# A nanobody against a GntR family regulator

The target is a GntR family DNA-binding transcriptional regulator from Cohaesibacter.

Target sequence: MTESMGISGRQVSTEQSTQGRNLSDIAYDRIEEVIVHLKIRPGEFTTVSALQQDIELGRTPVLDAVRRLADDTLVLVQSRRGLQVAPIQLDRERRLLKLRADVEKHAVRLAAERANSTHRSRMFQLVQALKNELDGRNIHAFNELDRMLDMLVLDAADEPLILRTLRPLHSIFRRTGYIYLAHLDSDGEAFVSSIERHAVMLDAIARGHQEDAVGHLTDLINLAEGMFDTMARKIDPTLLDINIQPLSL

Starting nanobody, numbered sequentially along the chain: EVQLVESGGGVVQPGGSLRLSCAASGFTFSKYSMYWYRQAAGIERELIARITIFGVIRYVDSVKGRFTISRDNSENTMYLQMNSLRAEDTGLYYCAAGPTLSSNRGDIDYWGQGTLVTVSS

Modelled complex:
């Protein structure tokens, strides 16, 4: 919209309105990443001013993003206490996993069917990037590759309602998965299995192999079910909500 | 019918070498993590080496630097090169296939019959 030729003065209001909407999307994405990578922990309180400093954006786009994050259940607006990053409730997330499994099967099938040559090329590049992370233990890098995989699959599926349904679920499970890999995966086996199962699913999507892709998705869902079983038995509950008081013994 | 058939076992002197093979059929080999277990007399089977679908390898400490696991997906075959063999390496060696997140024997989908390795002078 900024037309560099002859744009001085004449486009100011139009550009600011358009940039305001784009800035709200950027603010949403930056706050979501702060939440998923635990820079603000589950249950922790924050303010709009602190978020503005954290993501280096103005008040209006941050307020718009906070409203959308609250609709997506990633933050809670607490009267007189400010903003709270949503605590993790394992039973709730297990119920949401069943919903994700059902909707994601449709997303995977549509992506395998509708991917164009640009989508497939990017998917193969991402498969290689995932494989490259198997040499180490970079949980943050894997979480970012997982986000990129989610976005690429949703883009290839090309169905706005599936995108709107899955996006908040993807954020929720990326945060919980990050906690699991950081705190309960001492031998690195879940890290390896998560990467490998994502890579084979994405490769099947890129090749248009719908049945294989759904089978690999089912394996990922089963992996996630096992992670929830382990968390229910072993996770320090303050990692799920910083406000939980440990029992005094 | 799923089959895992081990071969290459035998009698060898301490310090010697053996190469074990596991030929797989009846399933899609490239979709499975592959394992070597061993069982000495009177002891439960123990995992000694694992190789995942993308070639991520793990060994138990007692065989690191002496044993090398590998796989050839085009031949549906897994290998174990065993060097610098010791008497404590004597046992029945099993090929197994299962999910990457196997932490116990219950997570293995398929087992071979085993091949005997004896290290003695």
């Amino acid at each position: 919209m900024t037309e560099s030729m002859g744009i001085s003065g004449r486009q100011v209001s139009t550009e600011q309105s358009t940039q305001g909407r784009n800035l709200s999307d950027i603010a949403y994405d930056r706050i979501e990443e702060v939440i998923v990578h635990l820079k603000i922990r589950p249950g922790e309180f924050t303010t709009v001013s602190a978020l503005q400093q954290d993501i280096e954006l103005g008040r209006t786009p941050v307020l718009d993003a906070v409203r959308r994050l609250a609709d997506d259940t990633l933050v809670l607006v607490q009267s007189r206490r400010g903003l709270q990053v949503a605590p993790i409730q394992l039973d709730r997330e297990r119920r949401l996993l069943k919903l994700r499994a059902d909707v994601e099967k449709h997303a995977v099938r549509l992506a395998a069917e509708r991917a164009n040559s640009t989508h497939r090329s990017r998917m193969f590049q991402l498969v290689q990037a995932l494989k490259n992370e198997l040499d180490g233990r970079n949980i943050h890098a894997f979480n970012e590759l997982d986000r990129m995989l989610d976005m690429l699959v949703l883009d290839a599926a090309d169905e706005p309602l599936i995108l709107r349904t899955l996006r908040p679920l993807h954020s929720i499970f990326r945060r919980t998965g990050y906690i699991y890999l950081a705190h309960l995966d001492s031998d690195g086996e879940a890290f390896v299995s998560s990467i490998e199962r994502h890579a084979v699913m994405l490769d099947a999507i890129a090749r248009g192999h719908q049945e294989d892709a759904v089978g690999h998705l089912t394996d990922l869902i089963n992996l996630a079910e096992g992670m929830f079983d382990t968390m229910a038995r072993k996770i320090d509950p303050t990692l799920l909500d910083i406000n939980i008081q440990p029992l005094s013994l | 019918e799923v089959q895992l058939v081990e071969s290459g076992g035998g009698v060898v002197q301490p310090g010697g070498s053996l190469r074990l093979s596991c030929a797989a059929s009846g399933f899609t080999f490239s979709k499975y993590s592959m394992y070597w277990y061993r069982q000495a007399a009177g002891i439960e089977r123990e995992l000694i080496a694992r190789i995942t679908i993308f070639g991520v390898i793990r060994y138990v400490d007692s065989v690191k630097g002496r044993f090398t696991i590998s796989r050839d997906n085009s031949e549906n075959t897994m290998y174990l090169q065993m060097n610098s063999l010791r008497a404590e390496d004597t046992g029945l060696y099993y090929c197994a296939a299962g999910p990457t997140l196997s932490s116990n024997r219950g997570d293995i989908d398929y087992w071979g019959q085993g091949t005997l390795v004896t290290v003695s002078s």

Every structure and binding outcome here is computed, and none has been measured.

## CDR3 and CDR2 beside target E189 to E196

T100A, in the nanobody's CDR3, weakens predicted binding relative to the starting design, our first reference. T100 rests against target S193 and hydrogen-bonds to target E196, whereas the alanine variant cannot be placed reliably on the target. Alanine lacks threonine's hydroxyl and one carbon, so the cost may involve polar bonding, packing or both.

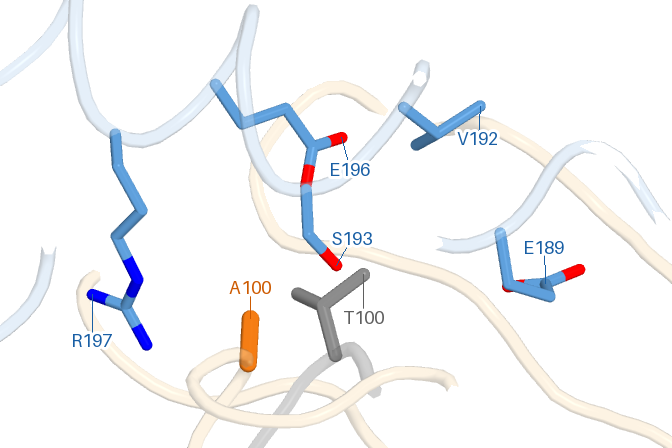
T100A near target S193, E196 and R197, with the old side chain gray, the new one orange and target residues blue. Throughout, dashed lines are the polar contacts of just the one model drawn; the text goes by what most predictions agree on, which may be fewer bonds.

R50H, in CDR2, strengthens predicted binding. R50 forms a salt bridge with target E189, which histidine only grazes. Elsewhere, binder R58 loses its own salt bridge to E189, the backbones of binder K31 and P99 gain hydrogen bonds to target R197, and binder L101 trades target L223 for V192. The shorter side chain may let the loops settle in a way that outweighs the lost charge pairs. This variant becomes the reference.

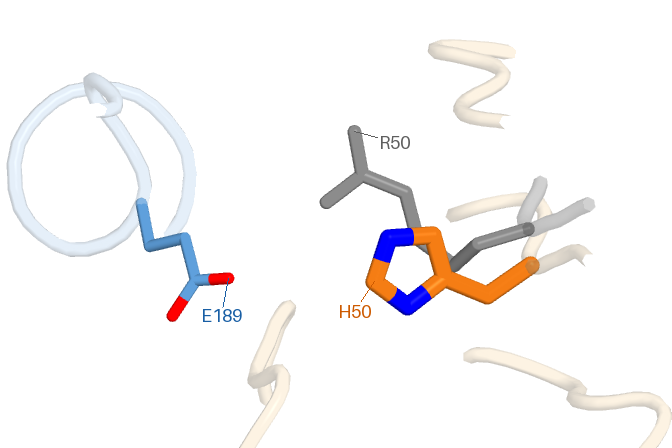
R50H beside target E189.

With R58K, also in CDR2, predicted binding is weaker. In the reference, R58 hydrogen-bonds to the backbone of D187 in a target loop, while lysine finds no lasting partner. Both are positive, so arginine's reach and hydrogen-bonding geometry probably matter more than charge alone.

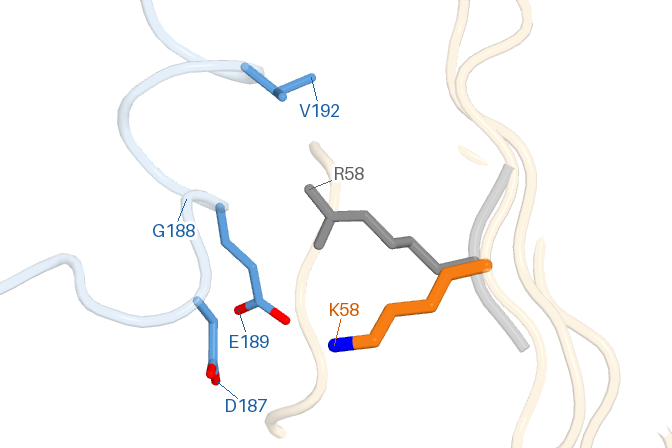
R58K beside target D187, G188 and E189.

T52V makes predicted binding far weaker. This CDR2 threonine lies against target E196 and hydrogen-bonds to it, and with valine the modelled complex becomes uncertain. The two side chains have nearly the same shape, which points to the hydroxyl as the important feature: a methyl cannot satisfy a carboxylate.

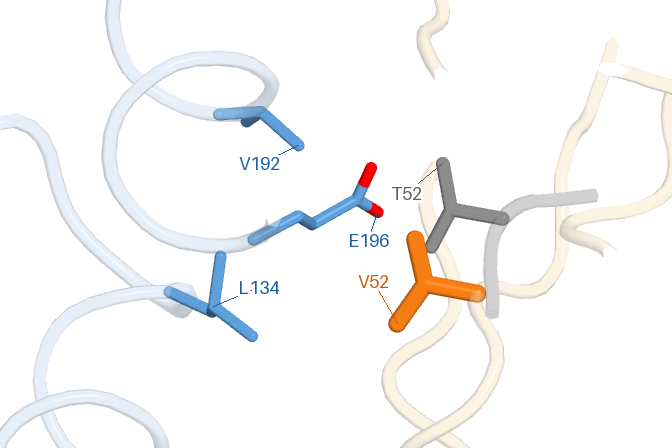
T52V with target L134, V192 and E196.

Predicted binding falls steeply with V56E, further along CDR2. V56 sits against target L134 and V192, but the glutamate variant has no dependable binding position. A likely reason is that a charge pressed against these nonpolar residues must shed water without gaining a partner.

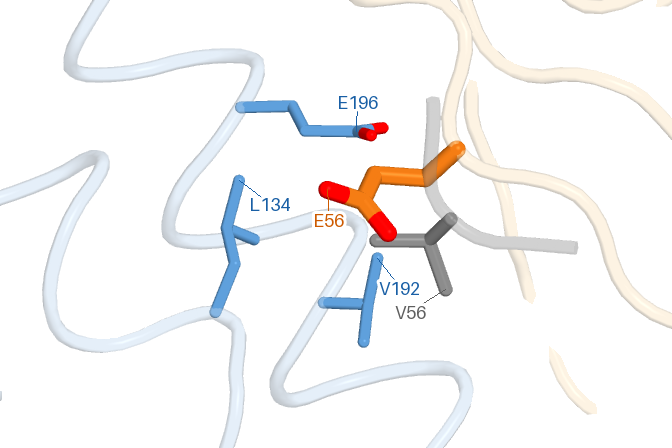
V56E with target L134, V192 and E196.

In CDR3, L101P gives weaker predicted binding. L101 contacts target E189 and V192, and its backbone hydrogen-bonds to target S193, which proline merely brushes. Binder T100 also loses its contact with S193, and binder S103 its hydrogen bonds to E189, although the backbone of binder F54 gains one to target E196. Proline has no backbone NH and restricts the chain's shape, so it plausibly disturbs its neighbours too.

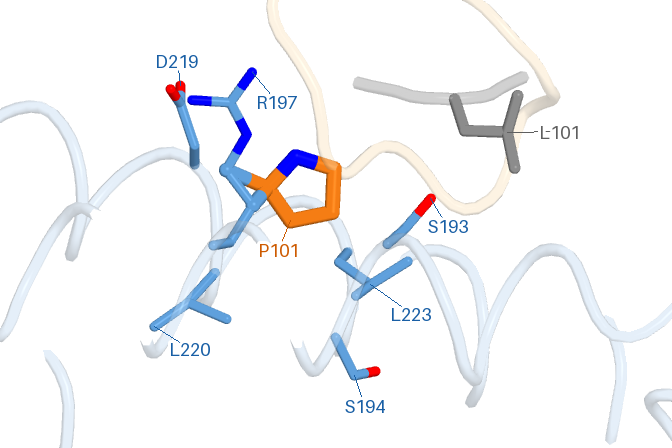
L101P near target S193, R197 and L223, with the old binder laid onto the new pose.

## CDR2 across the target's helices and loop

The I53E variant is predicted to bind much more weakly. I53 leans on target E196, and after the substitution no trustworthy arrangement of the complex emerges. Glutamate would replace a hydrocarbon contact with a negative charge next to another, making repulsion a reasonable explanation.

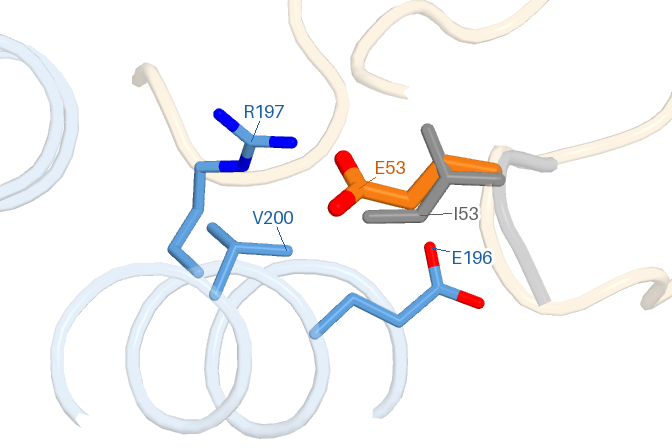
I53E near target E196, R197 and V200, with the variant laid onto the earlier design's pose.

F54Y causes a large loss of predicted binding. F54 nestles among target K131, L134, E196, A199 and V200, all in helices, while the tyrosine variant's placement is unresolved. Tyrosine adds only a hydroxyl, suggesting that the site lacks either room or a partner for a polar group at the ring's tip.

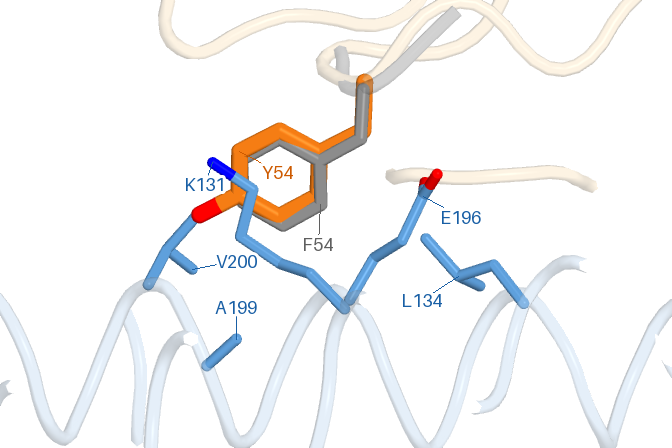
F54Y among target K131, L134, E196, A199 and V200.

With R58H, predicted binding is far weaker. Arginine reaches the backbone of target D187, but histidine leaves the prediction too uncertain to assign contacts. Taken with R58K, this suggests that the position needs arginine's long side chain and guanidinium group. The reference still carries only R50H.

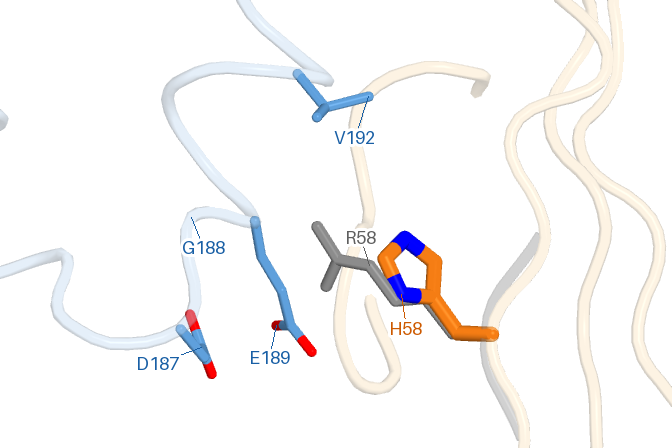
R58H near target D187, G188 and E189, with the variant laid onto the earlier design's pose.

## CDR1 and CDR2 around target V200 and H216

K31T, in CDR1, yields stronger predicted binding. Like lysine, threonine touches target H216 and hydrogen-bonds through its backbone to target R197. The differences lie elsewhere: binder I53 takes over contact with target V200 from binder F54, and binder P99 now meets target D219. The benefit may therefore come from a small adjustment in how the loops sit. K31T joins R50H in the reference.

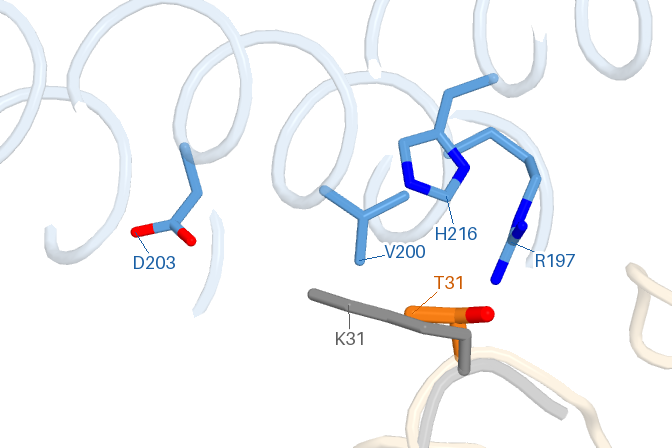
K31T with target R197, V200 and H216.

Predicted binding is stronger with I53L in CDR2. Both isomers lie against target E196 and V200, so the contacts do not explain the gain. Leucine branches farther from the backbone and may fit this surface more comfortably. The substitution is carried forward, making the reference R50H/K31T/I53L.

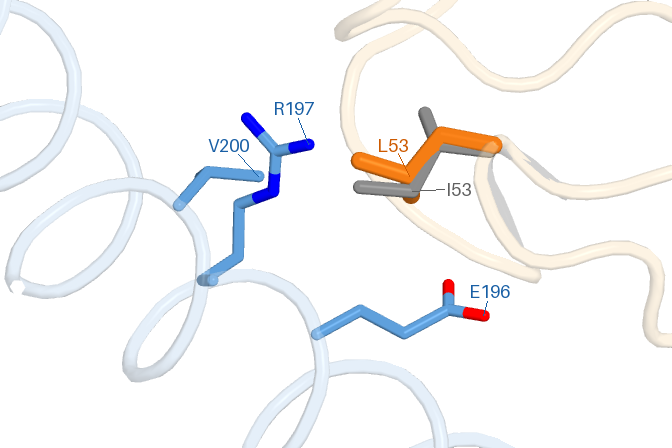
I53L with target E196, R197 and V200.

Back in CDR1, T31A weakens predicted binding. The backbone hydrogen bond to target R197 survives, but the contact with target H216 disappears. Lysine and threonine both reach that histidine, and alanine is probably too short.

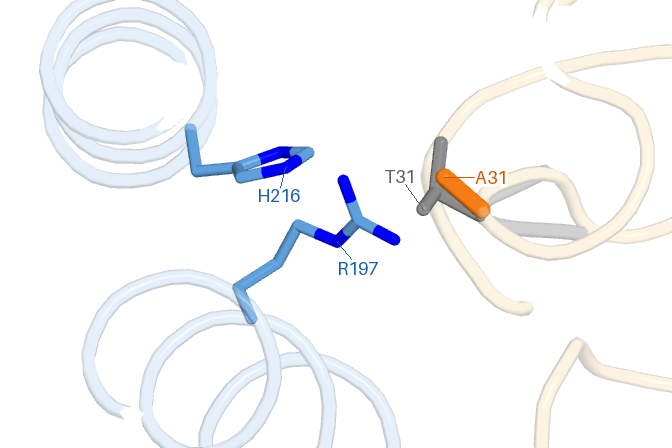
T31A beside target R197 and H216.

## CDR3 beside target R197 and D219

T100D leaves predicted binding far weaker. In the current reference, T100 rests on target S193. Aspartate keeps that contact and adds a salt bridge to target R197, while binder P99 loses its contact with target D219. The new charge pair may not repay the cost of removing water from a carboxylate near the acidic target residues E196 and D219. Together with T100A, this suggests a preference for a small, neutral, polar side chain.

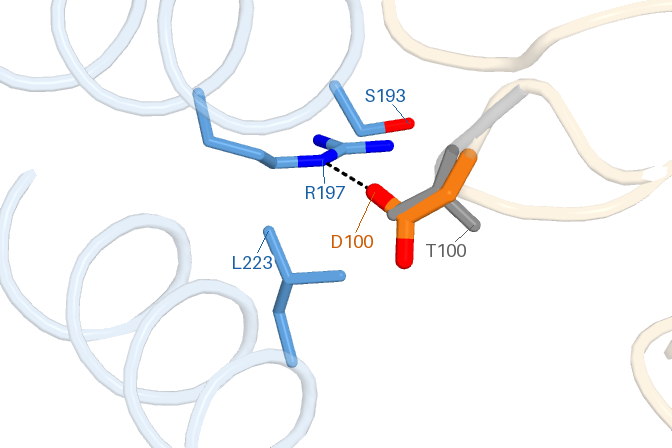
T100D with target S193, R197 and L223.

With P99K, predicted binding is essentially unchanged. Both residues touch target D219 and hydrogen-bond through the backbone to target R197. Lysine adds a salt bridge to D219 but gives up proline's packing against R197, and these effects may roughly cancel. The reference keeps P99.

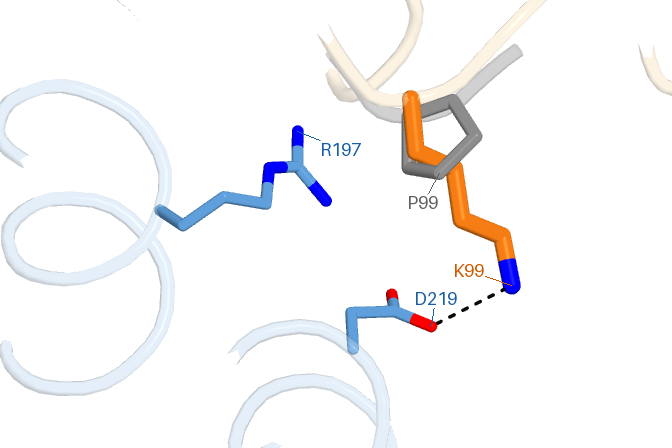
P99K beside target R197 and D219.

## The whole interface

The best design overall is R50H/K31T/I53L. It is predicted to bind far more strongly than the start, and its interface is modelled with confidence.

Final sequence: EVQLVESGGGVVQPGGSLRLSCAASGFTFSTYSMYWYRQAAGIERELIAHITLFGVIRYVDSVKGRFTISRDNSENTMYLQMNSLRAEDTGLYYCAAGPTLSSNRGDIDYWGQGTLVTVSS

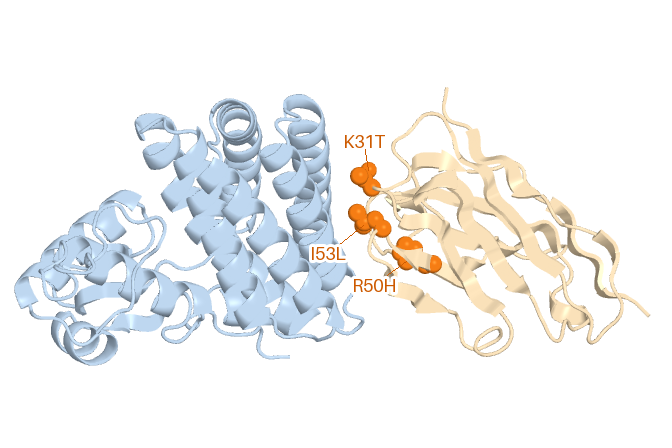
The final complex, with the target pale blue, the binder pale orange and the side chains that differ from the start as orange spheres.

In CDR2, the predictions favor a nonpolar group of L53, F54 and V56, covering the helical surface around target L134, V192, E196 and V200. Specific hydrogen-bond donors flank it: the T52 hydroxyl for target E196, and R58 for the backbone of target D187. At binder position 50, histidine is preferred to arginine despite making little contact.

In CDR1, they favor threonine at position 31, compact yet able to reach target H216. The backbones of binder positions 31 and 99 hold target R197, with either proline or lysine acceptable at 99. The rest of the CDR3 contact comes from neutral T100 on target S193, L101 with its packing on target E189 and V192 and its backbone bond to S193, and S103, untested by substitution, bonding to E189.

The predictions argue against acidic residues at binder positions 53, 56 and 100, removing the hydroxyl at 52 or adding one at 54, shortening R58, alanine at 31 or 100, and proline at 101. On this surface, close fit and well-placed hydrogen bonds appear to count for more than additional salt bridges.